The target was a lumazine-binding protein from Pseudomonadota, possibly a single domain of it. Its binding site combined a helical stretch of charged and hydrophobic side chains with a second, highly charged patch running from a helix through a loop into a strand.

Target sequence: MTTTATASQPTCDAEQSEVLKPIEQYFLGHARDDAAPMRLAFLPTAHIESMRDGVFTSWPLDVYCERFKGTPAADEADRRRTVDWIDIGGLSAAAKITLVHGPVTFTDYFVLLKTADGWKIANKAFHGRPS

Starting design, a nanobody (VHH) of 122 residues: QVQLQESGGGSVQAGGSLTLSCAASGYTRSIIYMGWFRQAPGKENEGVAAISRSGGLITYADSVKGRFTISRDNAKDTVYLRMNSLKPEDTAIYYCASLSSLLLTVGAAEYWGQGTQVTVSS

Here is the predicted structure of the unmutated complex.
């Protein structure tokens, strides 16, 4: 929600910073191989979904989080994570993310919702390709 | 394409305070993390503090915790390092850097400023 500037009300740029918070938790989850930041980033009802070789995969958040074992990748210092764009429409948003994780580059698309506890990722759809 | 310019260095007495600024320009929207490093005479470059683009994630070196505060103003594309309770051991050239992560390692730095001298006399 945006309002007038007569009382320190959020601007569009300030709201983009708020949308970045769950995305930064998501990046931290990858960097540390840690489920805890992932659970802060996503709604509990979130699914992580992809098509790979014609096969649809859909992981509920709990299943997705099982992959994070607390063992950061040996090449973490070389990994790169960027926010390509954020588009905010009221209490909903979309974002495009690029992850260069060694030999694989991922494109993530997020849909996000503003909740009472702040912005959360409602769904992640992604595709991996050779770097 | 990213350019980083530090300011605010100088000389102070032990126990004093300084605030460093780092103005970023160029293609800054892909930069998630910013930080400060320092190099004291005869020592290796060491990480001091790092901050995420939202300001929601911050890391400090143990040697500066409780004395230094990193912050940022995204409207100005500027990162600040407020340094309180300065000690002679804090004497160094301070460098602003863009980072690929919150790790306070030189290997995570992608773009560097030119540095600003901080001298703390006893």
């Amino acid at each position: 929600m945006t309002t007038t500037a007569t009382a320190s009300q959020p601007t569009c740029d300030a709201e983009q910073s708020e949308v970045l918070k769950p995305i930064e938790q998501y990046f931290l989850g990858h960097a540390r191989d840690d489920a805890a930041p992932m659970r802060l980033a996503f709604l509990p009802t979130a699914h992580i979904e992809s098509m790979r070789d014609g096969v649809f995969t859909s992981w509920p958040l709990d299943v997705y989080c099982e992959r994070f074992k607390g063992t950061p990748a040996a090449d973490e210092a070389d990994r790169r994570r960027t926010v390509d764009w954020i588009d905010i429409g009221g209490l909903s948003a979309a974002a495009k993310i690029t992850l260069v994780h060694g030999p694989v580059t991922f494109t993530d698309y997020f849909v996000l919702l503003k909740t009472a506890d702040g912005w959360k990722i409602a769904n992640k759809a992604f595709h991996g390709r050779p770097s | 394409q990213v350019q980083l310019q530090e300011s605010g260095g100088g000389s102070v007495q032990a126990g004093g305070s300084l605030t460093l600024s780092c103005a970023a320009s160029g293609y800054t929207r892909s930069i998630i993390y910013m930080g400060w490093f320092r190099q004291a005479p005869g020592k290796e470059n060491e990480g001091v503090a790092a901050i995420s683009r939202s300001g929601g994630l911050i890391t400090y070196a143990d040697s500066v915790k409780g004395r230094f505060t990193i912050s940022r103003d995204n409207a100005k594309d500027t990162v600040y390092l407020r340094m309180n309770s300065l000690k002679p051991e804090d004497t160094a050239i301070y460098y602003c850097a863009s980072l690929s992560s919150l790790l306070l390692t030189v290997g995570a730095a992608e773009y560097w400023g030119q540095g600003t001298q901080v001298t703390v006399s006893s």

All structures and outcomes described here came from computation, and none from measurement. Residues are numbered sequentially along each chain, not by an antibody scheme.

At the start, the nanobody's CDR2 loop lay against the helical stretch, where its Ser52, Arg53 and Ser54 hydrogen-bonded to target Glu24. Ile32 in CDR1 rested on target Phe27, framework Asn74 hydrogen-bonded to target Ser17, and Glu110 in CDR3 formed a salt bridge with target Arg80.

## Variant 1: Ser52Asp, Ser54Val, Ser100Trp

Three binder serines were replaced. Ser52 and Ser54 had hydrogen-bonded to target Glu24, while Ser100 in CDR3 had only grazed target Ala77, Arg79 and Arg80.

The variant was expected to be a much weaker binder than the start, and it could not be placed reliably on the target. Aspartate may have repelled Glu24, and valine offered no hydroxyl to it, though the tryptophan could also have contributed.

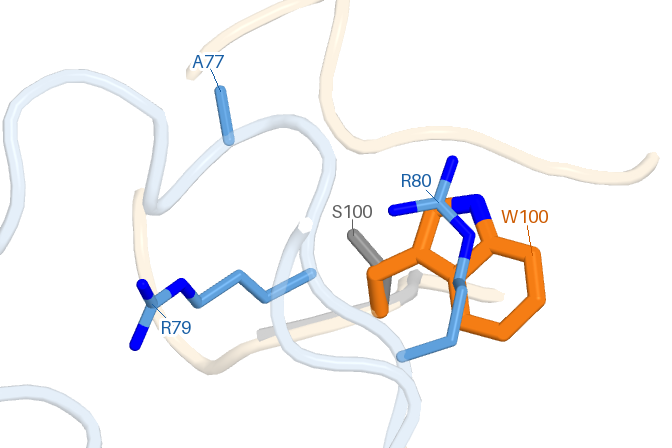
Ser100Trp, overlaid on the earlier pose, with the old side chain in gray, the new one in orange, and target Ala77, Arg79 and Arg80 in blue. Only one of the repeated predictions is pictured each time, with dashes for its possible hydrogen bonds; the text follows the consensus of the predictions, so the two can differ.

## Variant 2: Ser52Tyr, Arg53Glu, Leu57Tyr

These mutations all fell in CDR2. Each old residue had touched target Glu24, with Arg53 also lying against target Leu20 and Leu57 against target Leu28.

A far weaker binder was expected, and no dependable pose emerged. The two aromatic rings plausibly crowded the helix, while the glutamate brought negative charge near Glu24.

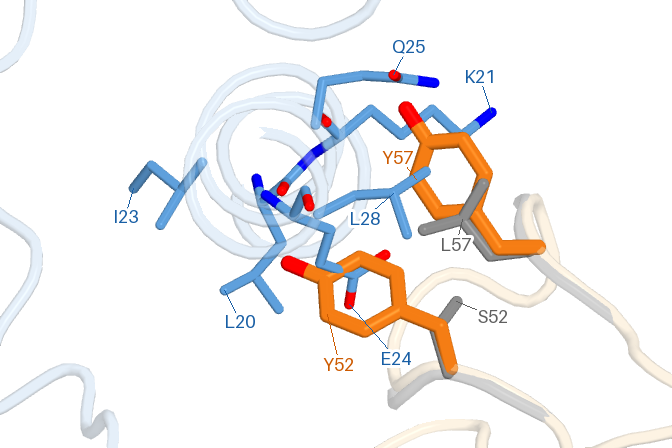
Leu57Tyr and Ser52Tyr, overlaid on the earlier pose near target Lys21, Glu24 and Leu28.

## Variant 3: Ile32Leu

Binder Ile32, which had rested on target Phe27, was exchanged for its isomer leucine.

This variant was expected to be a stronger binder and became the best design so far. Leu32 touched the same phenylalanine, so the contacts did not explain the gain. Moving the branch point away from the backbone may have let the side chain fit the ring more comfortably.

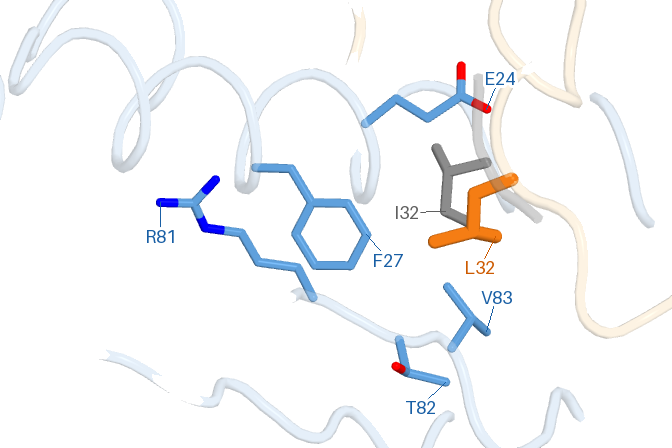
Ile32Leu beside target Phe27, Glu24 and Val83.

## Variant 4: Arg53Lys, Ser54Tyr

In the Leu32 design, binder Arg53 had leaned on target Leu20. Ser54 had sat against target Ser17 and Lys21 while hydrogen-bonding to Glu24.

Replacing both was expected to give a much weaker binder, with no trustworthy placement. Lysine preserved the positive charge, so the likelier culprit was the bulky tyrosine in a space that had suited serine.

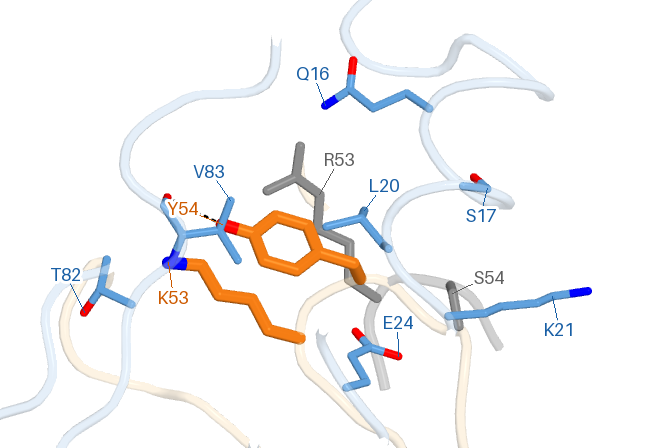
Ser54Tyr and Arg53Lys with target Ser17, Leu20, Lys21 and Glu24.

## Variant 5: Ser52Arg, Arg53Ala, Ser100Glu

Binder Ser52 had hydrogen-bonded to target Glu24, and Arg53 had covered target Leu20. Ser100 by now lay against target Arg80.

The prediction was for a much weaker binder, whose pose remained uncertain. Arg52 and Glu100 each carried a charge opposite to its target neighbor, but a salt bridge also needs suitable geometry. Losing the serine's hydrogen bond and the packing on Leu20 may have outweighed any attraction.

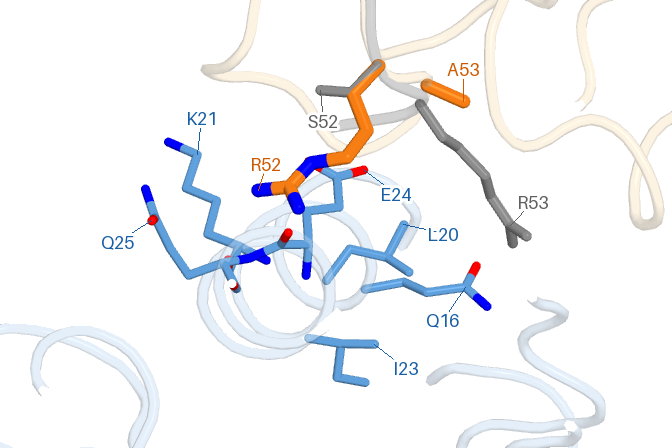
Arg53Ala and Ser52Arg, superimposed on the earlier pose near target Leu20, Lys21 and Glu24.

## Variant 6: Arg53Val, Gly56Ala, Ser100Asn

In CDR2, Arg53 had contacted target Leu20 and Glu24, and Gly56 had just brushed Glu24. In CDR3, Ser100 had met target Arg80.

This combination was expected to bind far more weakly than the Leu32 design, and it yielded no convincing complex. A short, branched valine may have been a poor substitute for arginine's long chain, but the three effects could not be separated.

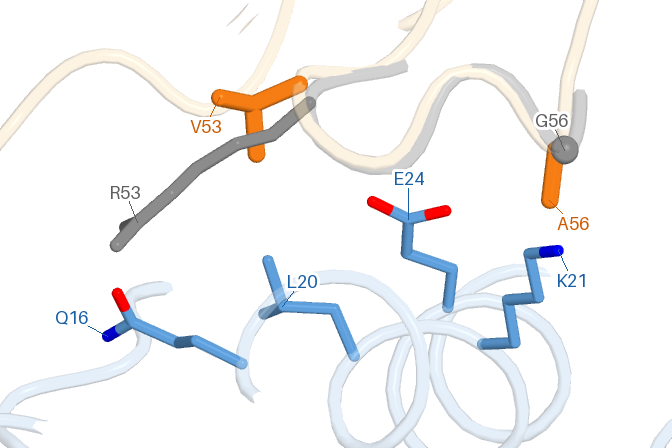
Arg53Val and Gly56Ala, overlaid on the earlier pose beside target Leu20, Lys21 and Glu24.

## Variant 7: Ser52Gly, Ser100Thr

Binder Ser52, a hydrogen-bond partner of target Glu24, lost its side chain. Ser100, next to target Arg80, gained a methyl group.

The result was expected to be a much weaker binder and had no well-defined pose. Since glycine could not have crowded the target, the missing hydroxyl or a looser CDR2 was a reasonable explanation.

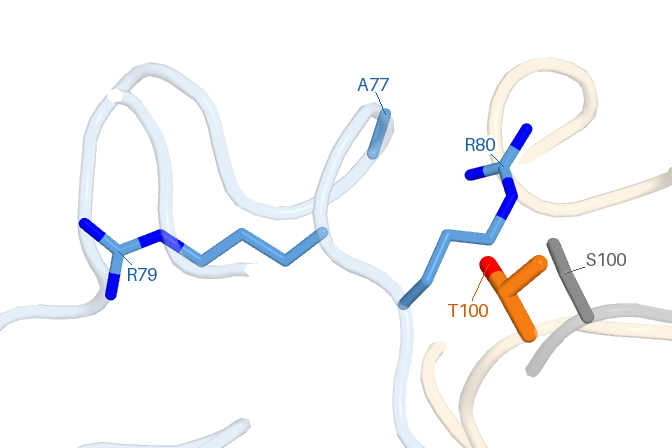
Ser100Thr with target Ala77, Arg79 and Arg80.

## Variant 8: Gly56Ala, Leu102Phe, Ala108Arg

Gly56 in CDR2 had scarcely reached target Glu24. Neither Leu102 nor Ala108 in CDR3 had made any lasting contact with the target.

A much stronger binder was expected, and all three mutations joined Leu32 in the best design so far. Ala56 settled against target Lys21, Arg108 reached target Ala77, and Phe102 lightly touched target Leu28. Larger side chains probably extended the interface while sparing the bonds to Glu24, although no single mutation could be credited.

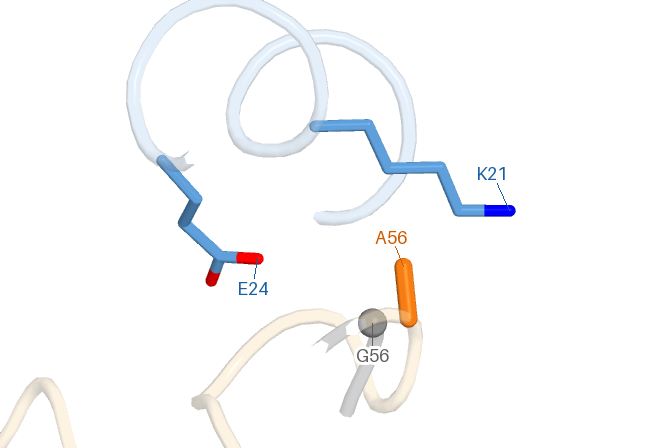
Gly56Ala beside target Lys21 and Glu24.

## Variant 9: Ser52Lys, Phe102Tyr, Glu110Ser

In the updated binder, Ser52 still hydrogen-bonded to target Glu24, Phe102 skimmed target Leu28, and Glu110 paired with target Arg80.

Changing all three was expected to make a far weaker binder, and its position on the target was unresolved. Removing polar partners from both patches at once may have been responsible.

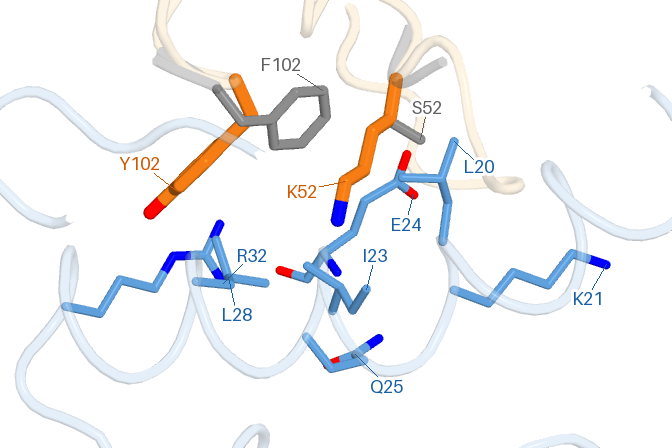
Ser52Lys and Phe102Tyr, superimposed on the earlier pose near target Glu24, Leu28 and Arg32.

## Variant 10: Ser54Arg, Phe102Tyr

Binder Ser54 had hydrogen-bonded to target Glu24 and rested against Lys21. Phe102 had made only glancing contact with target Leu28.

This variant was expected to be a much weaker binder, again without a reliable pose. Arginine was probably too large for the serine's place and put positive charge beside Lys21. A cost from the tyrosine could not be excluded.

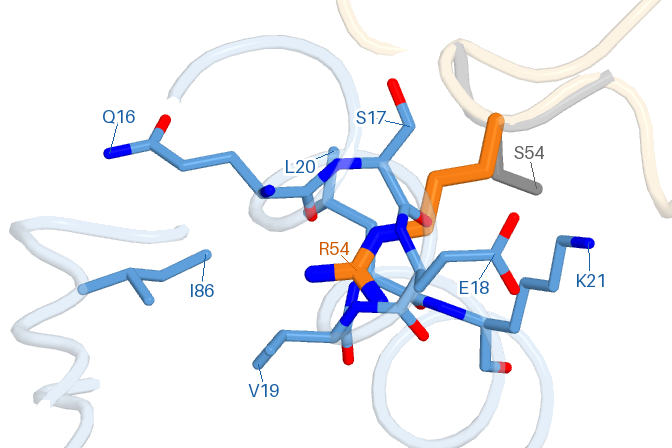
Ser54Arg, overlaid on the earlier pose among target Ser17, Leu20 and Lys21.

## Variant 11: Ser52His, Leu57Arg, Arg108Val

Binder Ser52 and Leu57 had both touched target Glu24, with Leu57 also meeting target Leu28. Arg108 had lain against target Ala77.

Much weaker binding was predicted, and no clear arrangement was found. Histidine may have disrupted the close fit around Glu24, while arginine placed a charge where two leucines had met.

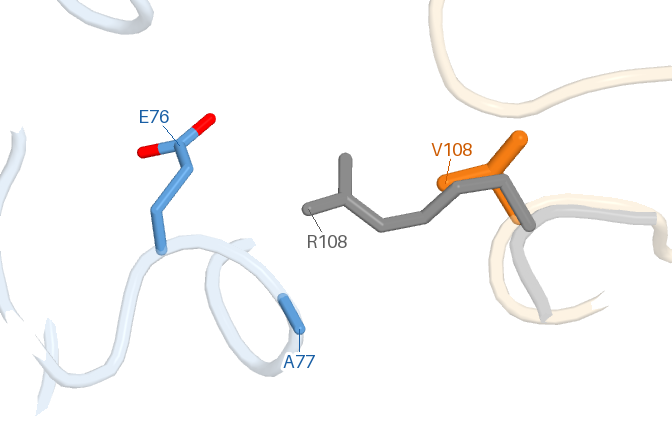
Arg108Val, superimposed on the earlier pose beside target Glu76 and Ala77.

## Variant 12: Ser52Pro, Ser100Val, Glu110Asp

Binder Ser52 had hydrogen-bonded to target Glu24. Ser100 and Glu110 had both engaged target Arg80, by packing and by a salt bridge respectively.

The variant was expected to be a much weaker binder. Pro52 touched Glu24 without a hydrogen bond, while Val100 and Asp110 preserved the interactions with Arg80. Binder Leu57 gained packing on target Gln25 and Phe102 on target Leu28. Binder Ser101 formed a hydrogen bond to target Glu76, and Asn74 lost its bond to target Ser17. The added contacts apparently could not offset the damage, which most plausibly came from the proline.

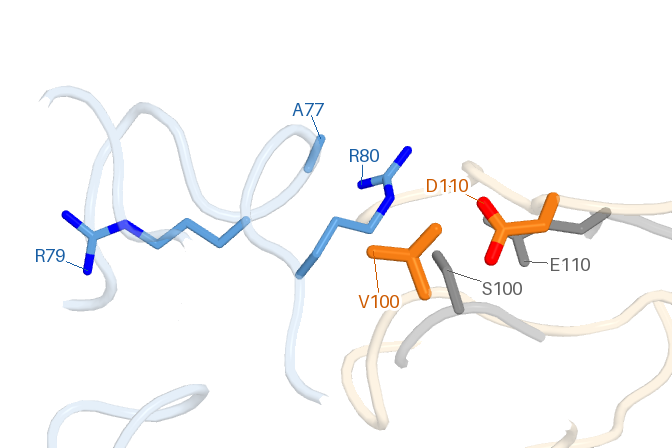
Ser100Val and Glu110Asp with target Ala77, Arg79 and Arg80.

## Variant 13: Arg53Met

Binder Arg53 had packed against target Leu20 and hydrogen-bonded through its backbone to Glu24. Methionine offered a long side chain without the charge.

A weaker binder was expected. Met53 kept both contacts, but binder Ser52 no longer packed against Glu24. Binder Arg108 gained a hydrogen bond to the backbone of target Ala77 and came near the like charge of target Arg80. This lone mutation suggested that Arg53 supplied more than hydrophobic contact, perhaps favorable charge near Glu24.

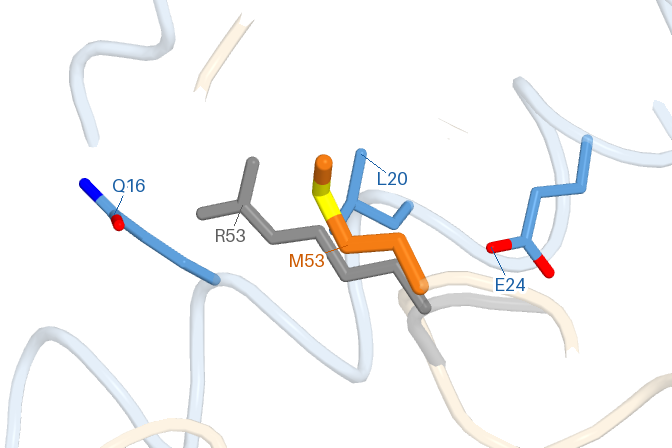
Arg53Met beside target Gln16, Leu20 and Glu24.

## Variant 14: Ser100Asn, Glu110Arg

Both CDR3 positions faced target Arg80, which Ser100 had leaned on and Glu110 had held in a salt bridge.

Together the mutations were expected to give a weaker binder. Asn100 stayed against Arg80 and hydrogen-bonded to the backbone of target Ala77. However, Arg110 found no stable partner, and binder Ser52 lost its packing on target Glu24. Reversing the charge near Arg80 probably cost more than the new bond returned.

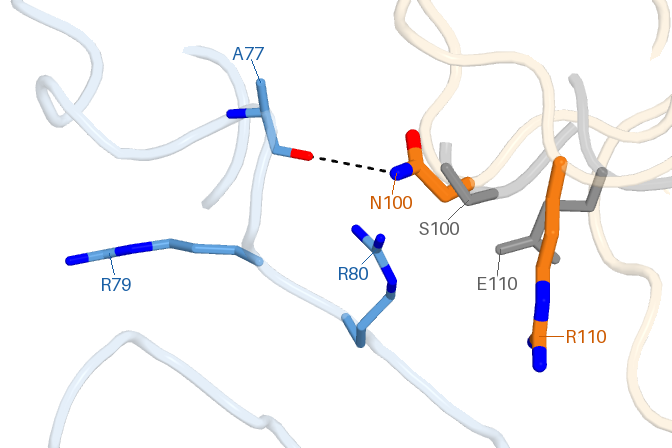
Ser100Asn and Glu110Arg near target Ala77, Arg79 and Arg80.

## Variant 15: Ala56Pro, Phe102His

Ala56 in CDR2 had sat against target Lys21, and Phe102 in CDR3 had grazed target Leu28.

This pair was expected to produce a far weaker binder, for which no credible pose appeared. Proline restricts the backbone and may have distorted the loop that held target Glu24. The more polar histidine may also have suited Leu28 less well.

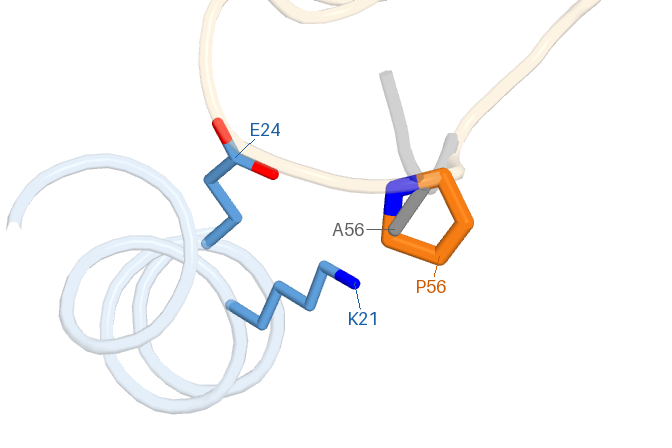
Ala56Pro, overlaid on the earlier pose beside target Lys21 and Glu24.

## Variant 16: Ser100Thr, Glu110Asp

Binder Ser100, which had rested on target Arg80, gained a methyl group. Glu110, the salt-bridge partner of that arginine, was shortened by one carbon.

The variant was expected to be a stronger binder, and both mutations were kept. Thr100 remained against Arg80, while Asp110 hardly reached it. Binder Ser101 gained a hydrogen bond to target Glu76 and Leu103 met target Ala31, as Asn74 lost its bond to target Ser17. CDR3 may have settled into a better overall fit. Each mutation had appeared earlier beside a Ser52 replacement, in variants 7 and 12, which pointed further toward position 52 as the cause of those losses.

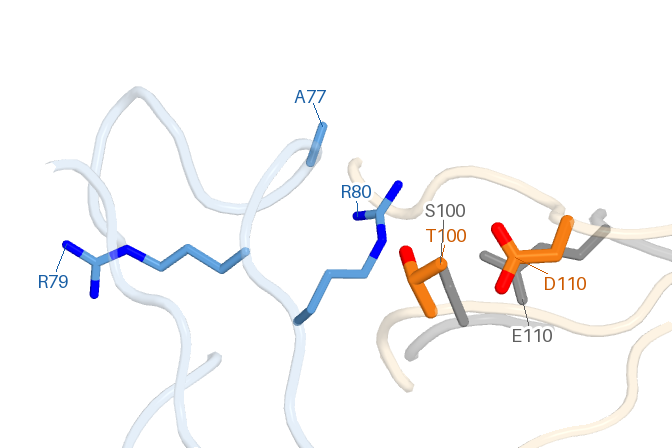
Ser100Thr and Glu110Asp with target Ala77, Arg79 and Arg80.

## The final design

Variant 16 was the best overall and was expected to be a much stronger binder than the start. It carried Ile32Leu, Gly56Ala, Ser100Thr, Leu102Phe, Ala108Arg and Glu110Asp, and its interface was predicted with confidence.

Final sequence: QVQLQESGGGSVQAGGSLTLSCAASGYTRSILYMGWFRQAPGKENEGVAAISRSGALITYADSVKGRFTISRDNAKDTVYLRMNSLKPEDTAIYYCASLTSFLLTVGRADYWGQGTQVTVSS

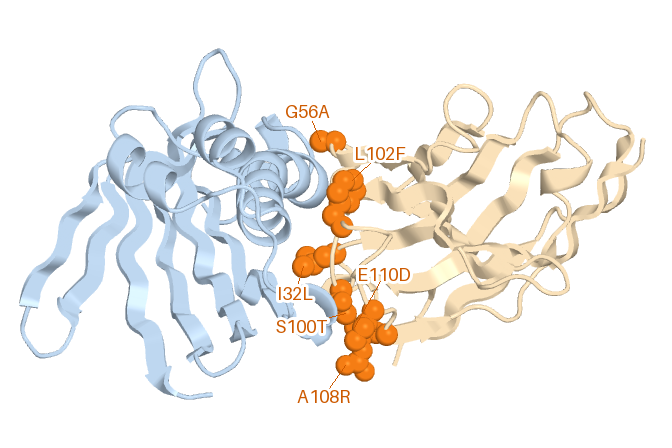
The whole final complex, with the target in pale blue, the binder in pale orange, and side chains that differ from the start as orange spheres.

## What this target wanted from a binder

Above all, the predictions favored an intact CDR2 around target Glu24. That meant small hydroxyl-bearing serines at binder positions 52 and 54, arginine at 53 against target Leu20, alanine at 56 against Lys21, and leucine at 57 against Leu28. Every variant that replaced either serine was expected to bind much more weakly, although each also carried other mutations.

Nearby, they favored hydrophobic side chains, with binder Leu32 on target Phe27, Phe102 on Leu28, and Leu103 on Ala31. On the charged patch, compact binder Thr100 lay against target Arg80, while Ser101 and Val106 met target Glu76. Binder Arg108 touched target Ala77 and formed a salt bridge with Asp78, despite the nearby positive charge of Arg80. An acidic residue was favored at binder position 110, though its salt bridge proved dispensable.

The predictions argued against bulky or charged replacements for the CDR2 serines, glycine at 52, proline at 52 or 56, and positive charge at 110. More tentatively, they disfavored polar rings at 102. The gains came from conservative swaps and from enlarging residues that had made little contact, always with the hydrogen bonds to target Glu24 left in place.